# A nanobody against phosphonoacetate hydrolase

The target, phosphonoacetate hydrolase: MPTVPACPQCGLENTYVDGAMWICADCGFEWSAGDAAADTTVVRDSNGNVLQAGDTVTVIKDLKVKGSSIPLKQGTVIRNIRLVEDDAEHIEGNSEKIKGLVLKTCFLRKA

The starting nanobody, numbered sequentially along its chain: DVQLVESGGGLVQPGGSLRLSCAASESIASITSLAWYRQGPGEQRELVAVIDDERDTLYADSVKGRFTISRDNAKNMVYLLMSNLRPEDTAVYYCNRFNYGPWGQGTQVTVSS

Here is the predicted structure of the unmutated complex.
């Protein structure tokens, strides 16, 4: 059963989605469903931008790549990313030099 | 589900320091990325700092050099050491797994004379 968010204004959990907005049935406060529209499946970059399969991301700090002597440099572009089923912390993709990357989303920025 | 409870907020003068704590109800050793977020008045929640399971970190540009995130897997704690605080750091601070909900109540930090 999905967990509903508590209302950010009153703190009660009597909340529901209407279109792109969460609504508190108790106090009437409305807020964007885009931040929390799904309970666990929304994947966001380091800035909170939603990532989808096919997106392009940029690596925002130098990263070590397990099994590779070549580091992934800040600014590297990863095109046509794939999402990991039920995992909001990682995406998969390829750089120009390294294929089969699994990258932590906290170190990425949507291009 | 792991519960994360923030504490350590308060009123502090500009230039001051404050350490926020985040206590987990379960072991955090298996959690890849833990983060502090903040939400100022009339603003959207923003990422402040992240620490991963290898102690690699990322900071928002606005806090680089002033804030330090750390994790203590043995004590199931995440910390945010804030130094040289400015009025624009005033916000409710939240601790969570990166890219997961739900959110706790947060801890209020107010930087004011």
């Amino acid at each position: 059963m999905p967990t509903v968010p508590a209302c950010p204004q009153c703190g009660l959990e009597n909340t529901y989605v209407d279109g792109a907005m969460w609504i508190c049935a108790d106090c009437g406060f409305e807020w964007s469903a885009g931040d929390a529209a799904a309970d666990t499946t929304v994947v966001r970059d380091s800035n909170g931008n939603v990532l989808q399969a096919g997106d392009t991301v940029t690596v925002i700090k130098d990263l070590k790549v397990k099994g590779s002597s070549i580091p992934l440099k800040q600014g590297t572009v990863i095109r046509n990313i794939r999402l990991v089923e039920d995992d909001a912390e990682h995406i998969e993709g390829n750089s120009e030099k390294i294929k089969g990357l699994v990258l932590k989303t906290c170190f990425l920025r949507k291009a | 589900d792991v519960q994360l409870v923030e504490s350590g907020g308060g009123l502090v003068q500009p230039g001051g320091s404050l350490r926020l704590s985040c206590a987990a109800s379960e072991s955090i050793a298996s959690i890849t990325s833990l983060a502090w977020y903040r939400q100022g008045p009339g603003e959207q929640r923003e990422l402040v700092a992240v620490i991963d399971d290898e102690r690699d970190t990322l900071y928002a540009d606005s806090v680089k050099g002033r804030f330090t995130i750390s994790r203590d897997n043995a004590k199931n704690m995440v910390y945010l050491l804030m130094s040289n605080l400015r009025p624009e750091d005033t916000a409710v601070y939240y601790c969570n797994r990166f890219n997961y909900g739900p959110w706790g109540q947060g801890t209020q930090v107010t930087v004011s004379s």

No experiments were involved; all structures and binding effects are computational predictions.

## CDR3 and the target's Glu89

In round 1, predicted binding improved greatly with S30R+L58Y+F98K. In CDR3, Phe98 had rested against target Ser46, Thr105 and Cys106. Lys98 formed a salt bridge with target Glu89 and a hydrogen bond to Thr105, suggesting that this site suited a long, positive side chain. In CDR2, Tyr58 kept the leucine's contacts with target Ile60 and Phe107 and added Lys61, while CDR1 position 30 remained without a stable contact. The binder also shifted, so no single swap could take the credit. This variant became the parent sequence.

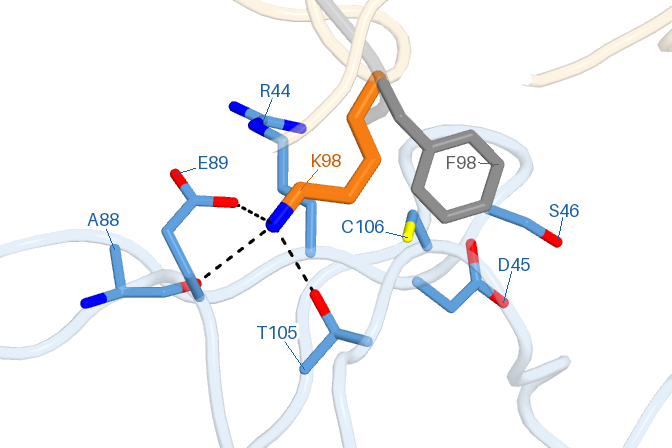
F98K, with the old side chain in gray, the new in orange, and target residues including Ser46, Glu89 and Thr105 in blue. Only one of the repeated predictions is pictured each time, with dashes for its possible hydrogen bonds; the text goes by what most predictions agree on, which may be fewer bonds.

In round 2, D53N+R55G+N99G appeared, as a set, to favor binding strongly in the model. Asn53 replaced a salt bridge to target Lys104 with a hydrogen bond, and position 55 had no lasting contact before or after. Asn99 had lain against target Gly48, whereas Gly99 only grazed it and Arg44. Binder Tyr100 gained packing and a backbone hydrogen bond with target Val42, perhaps because glycine let CDR3 settle. These swaps were carried into the parent sequence.

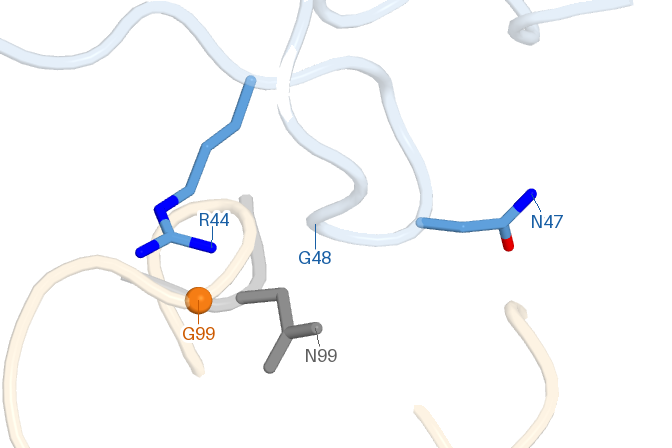
N99G beside target Arg44, Asn47 and Gly48.

In round 3, the binder with V50I+D56E+Y100K was predicted to bind less avidly than the parent sequence, which was retained. Ile50 and Glu56 preserved their predecessors' contacts. Lys100 gained a salt bridge to target Glu89 but gave up the tyrosine's packing and backbone hydrogen bonds with target Val42 and Arg44, probably a poor exchange.

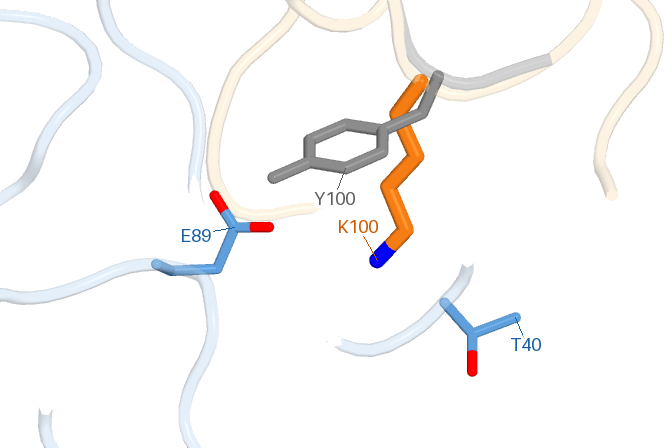
Y100K with target Thr40 and Glu89.

## CDR2 and the target's Lys104

Round 4's D52G+Y58W+G99S was expected to lower affinity sharply and was dropped. No reliable binding arrangement emerged, so only the old contacts offered clues. Glycine removed the carboxylate with which Asp52 had paired with target Lys104, while tryptophan and serine added bulk at positions 58 and 99.

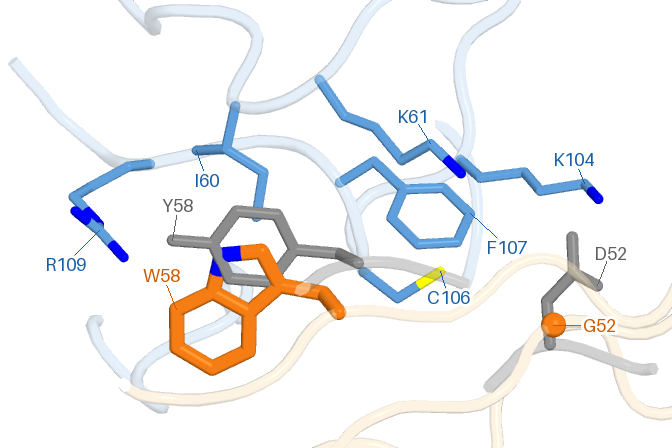
Y58W and D52G near target Ile60, Lys61, Lys104 and Phe107.

In round 5, predicted binding worsened greatly with S33G+D52S+G99R, and the parent sequence stood. The model could not place this variant with confidence. Ser52 lacked the charge to pair with target Lys104, Gly33 removed a side chain that had touched target Cys106, and Arg99 may have been repelled by target Arg44.

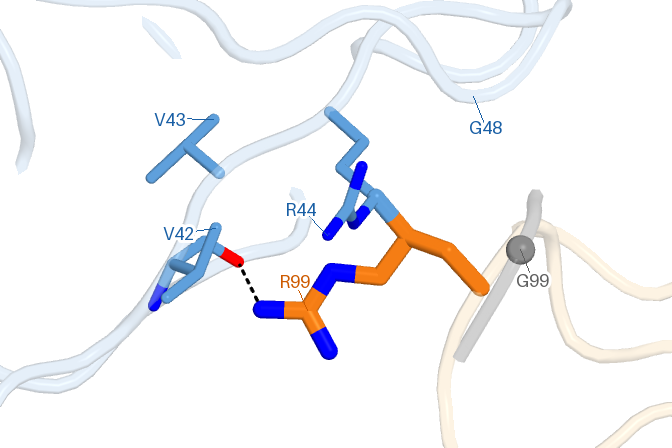
G99R among target Val42, Arg44 and Gly48.

In round 6, D52E+K98R+G99K together appeared to disfavor modelled binding strongly and were discarded. The binder's placement was again uncertain. The first two swaps conserved charge but altered reach, possibly upsetting the salt bridges to target Lys104 and Glu89, although lysine in place of Gly99 could equally have been responsible.

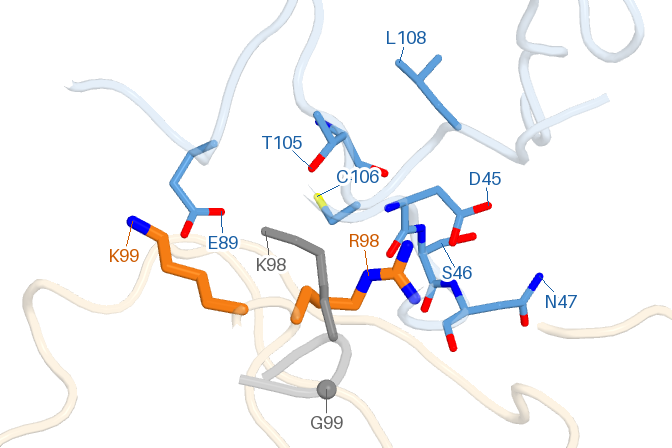
K98R and G99K near target Asp45, Ser46, Glu89 and Thr105.

## The surface around the target's Phe107

In round 7, the binder with V50L+Y58L+G99D was predicted to bind far less avidly than the parent sequence and was set aside. It had no dependable docking position. Val50 had fitted against target Cys106 and Phe107, and Tyr58 against Ile60, Lys61 and Phe107. The leucines stayed hydrophobic but changed shape, while Asp99 added charge where there had been no side chain.

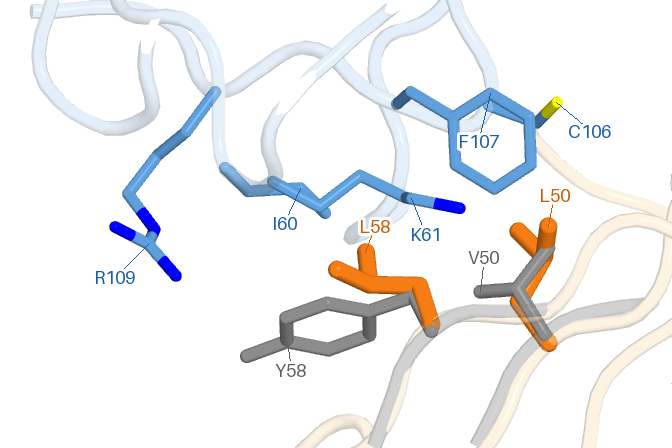
Y58L and V50L facing target Ile60, Lys61, Cys106 and Phe107.

Round 8's V50P+Y58M+Y100F was expected to reduce affinity greatly and was not kept. Pro50 still touched target Phe107 but lost Cys106, whereas Met58 retained the tyrosine's partners. Phe100 packed against target Asp39, Val42, Arg44 and Ala88, but the hydrogen bonds to the target backbone disappeared. Broader packing apparently did not compensate for these losses.

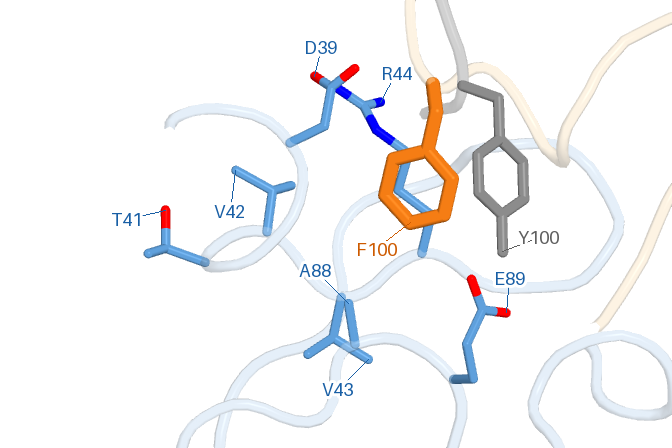
Y100F among target Asp39, Val42, Arg44 and Ala88.

In round 9, predicted binding deteriorated severely with Y58R+R97G+Y100N, leaving the parent sequence in place. No trustworthy complex was obtained. The swaps removed aromatic rings from both sides of the interface, along with the salt bridge from binder Arg97 to target Glu89; any of these losses could have mattered.

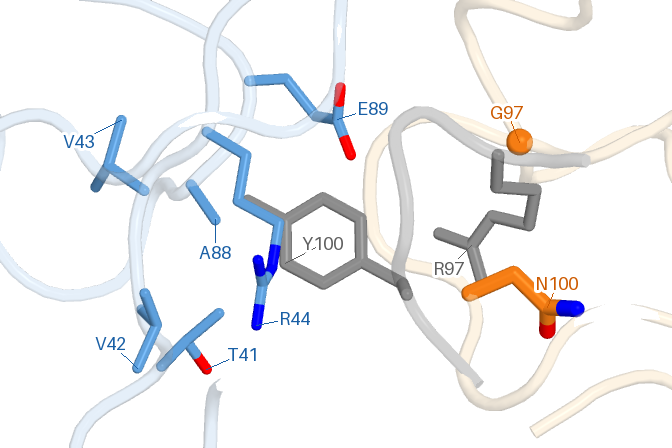
Y100N and R97G near target Val42, Arg44 and Glu89.

In round 10, S33V+D56Y+R97G jointly appeared very unfavorable for computed binding and went no further. The binding geometry was unresolved. Tyr56 could not reproduce the aspartate's salt bridge to target Lys61, nor Gly97 the arginine's to Glu89, and Val33 put a branched group where serine had met target Cys106.

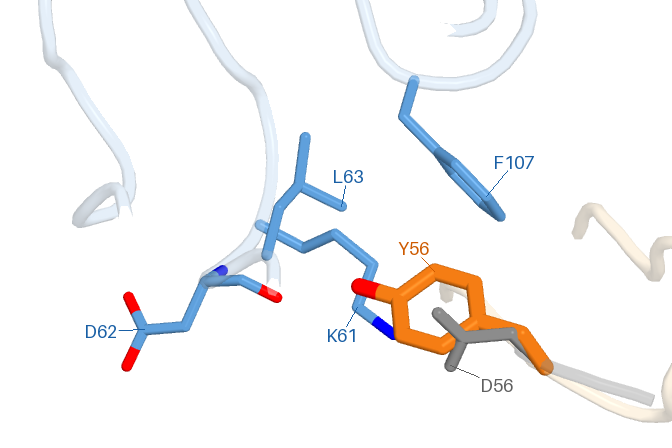
D56Y beside target Lys61, Asp62 and Phe107.

In round 11, the binder with Y58L+K98F+G99N was predicted to bind much less avidly than the parent sequence, which stayed unchanged. All three swaps restored starting residues, and the model found no convincing fit. Phe98 could not pair with target Glu89, and Leu58 had earlier failed to reach Lys61. The result suggested that the changes retained at binder positions 30, 53 and 55 were insufficient by themselves.

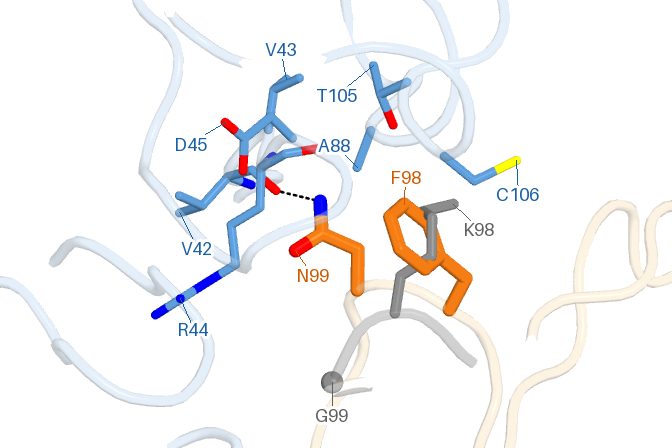
K98F and G99N near target Arg44, Asp45, Thr105 and Cys106.

## The loops facing target residues 42–48 and Glu89

Round 12's T32N+S33P+K98Y was expected to weaken affinity greatly and was rejected. Tyr98 kept a hydrogen bond to target Thr105 but lost the salt bridge to Glu89. In CDR1, Thr32 had packed against target Glu89 and Lys104, whereas Asn32 merely brushed Glu89; Pro33 still met Cys106. Binder Asn53 also lost its hydrogen bond to target Lys104, so both charged sites seemed less well engaged.

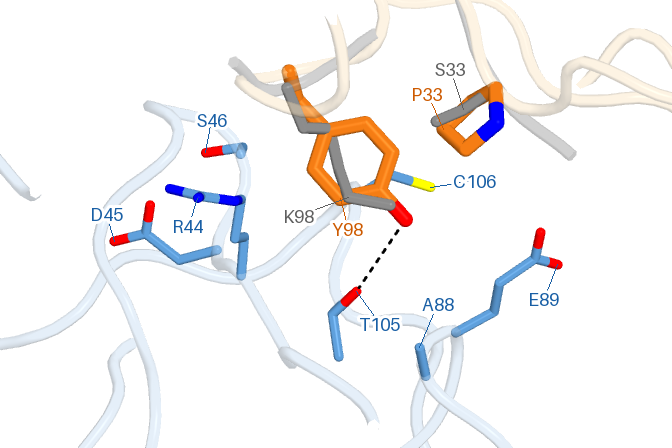
K98Y and S33P with target Ser46, Glu89, Thr105 and Cys106.

In round 13, predicted binding fell steeply with D56T+Y58F+Y100F, and the parent sequence remained. Thr56 still touched target Phe107 but lost the salt bridge to Lys61. Phe58 kept all the tyrosine's partners, while Phe100 retained only packing against target Arg44. The missing polar links were the likeliest cause.

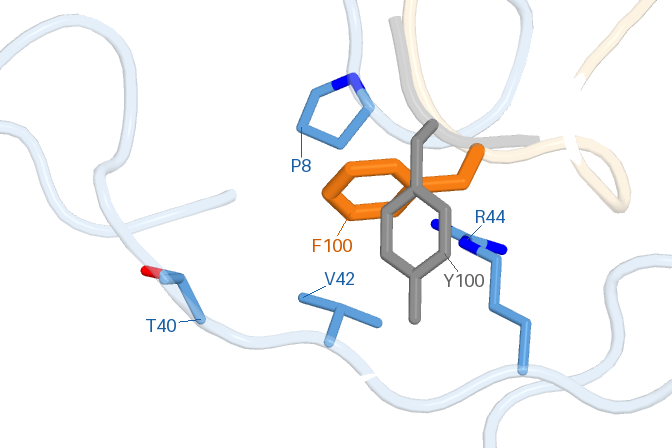
Y100F near target Thr40, Val42 and Arg44.

In round 14, T32I+G99P+Y100F in combination appeared to disfavor modelled binding heavily and was not adopted. Ile32 kept the threonine's contacts, and Pro99 added packing against target Ser46, Asn47 and Gly48. However, the binder shifted, Lys98 lost its salt bridge to target Glu89, and Phe100 touched only Arg44. Proline's rigid ring may have displaced CDR3.

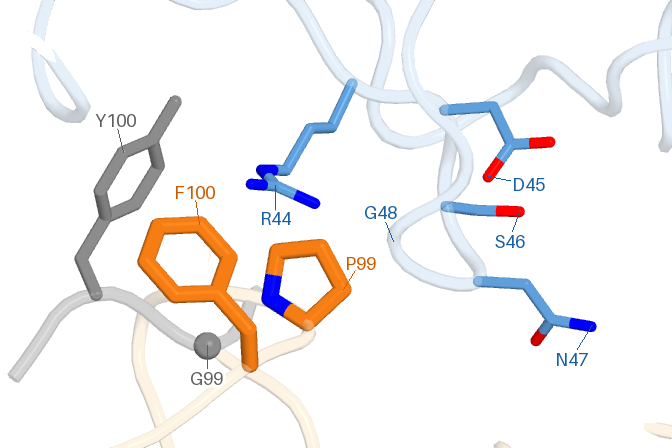
Y100F and G99P along target Arg44, Ser46, Asn47 and Gly48.

In round 15, the binder with T32N+K98Y+G99D was predicted to bind far less avidly than the parent sequence and was abandoned. Its position on the target was too uncertain to read contacts. Tyr98 again removed a positive partner of target Glu89, and Asn32 may have loosened CDR1 as it seemed to in round 12, now with Asp99 added.

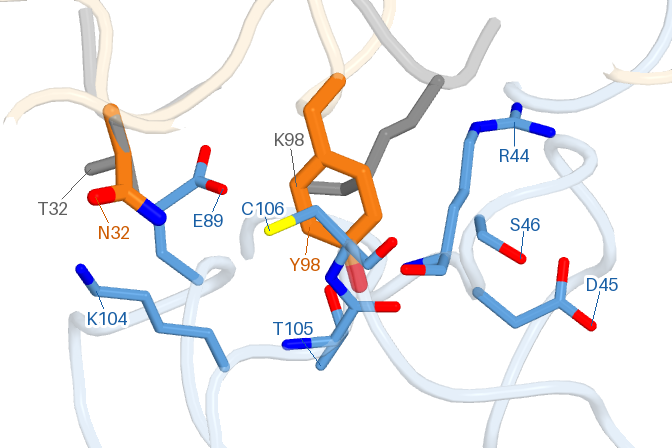
K98Y and T32N near target Glu89, Lys104 and Thr105.

Round 16's D56V+T57Q+G99E was expected to lower affinity substantially and was not carried forward. Val56 kept contact with target Phe107 but lost the salt bridge to Lys61, and the backbone hydrogen bond between position 57 and that lysine vanished too. Glu99 only skimmed target Arg44, forming no salt bridge, while binder Tyr100 lost its hold on target Val42.

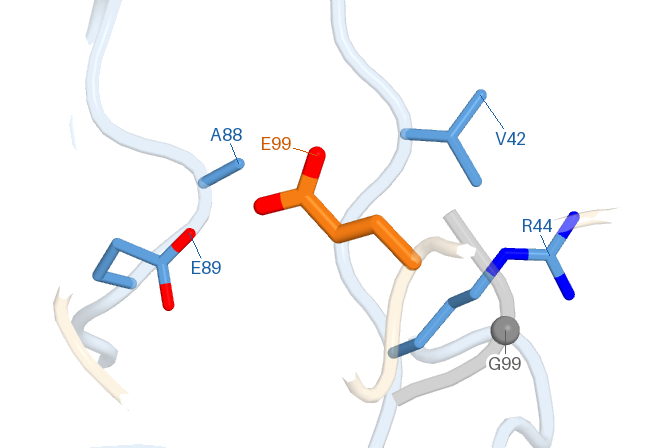
G99E near target Val42, Arg44 and Glu89.

## The interface as a whole

The best design came from round 2 and carried S30R+D53N+R55G+L58Y+F98K+N99G. Its interface was modelled confidently, and its predicted binding far exceeded that of the starting nanobody.

Its sequence: DVQLVESGGGLVQPGGSLRLSCAASESIARITSLAWYRQGPGEQRELVAVIDNEGDTYYADSVKGRFTISRDNAKNMVYLLMSNLRPEDTAVYYCNRKGYGPWGQGTQVTVSS

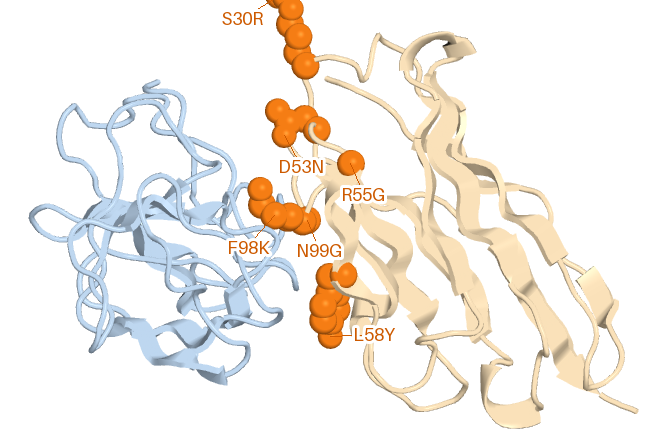
The final complex, with the target in pale blue, the binder in pale orange and side chains differing from the start as orange spheres.

Because swaps always came in groups, each positional preference remained an inference. The predictions favored complementary charges around a packed center. Binder Lys98 and Arg97 paired with target Glu89; acidic Asp52 and Glu54, supported by neutral Asn53, engaged target Lys104; and Asp56 and the Thr57 backbone held target Lys61. Between these sites, compact Ser33 and Val50 met target Cys106, while Val50 and aromatic Tyr58 covered Phe107. Tyrosines at binder positions 37 and 100 hydrogen-bonded to the backbone of the target's 42–48 loop, with glycine preferred at position 99.

The predictions disfavored combinations that removed the charge at binder positions 52, 56, 97 or 98, replaced Tyr58 or Tyr100, or put a side chain back on position 99. Above all, they argued against trading well-placed salt bridges and hydrogen bonds for extra packing.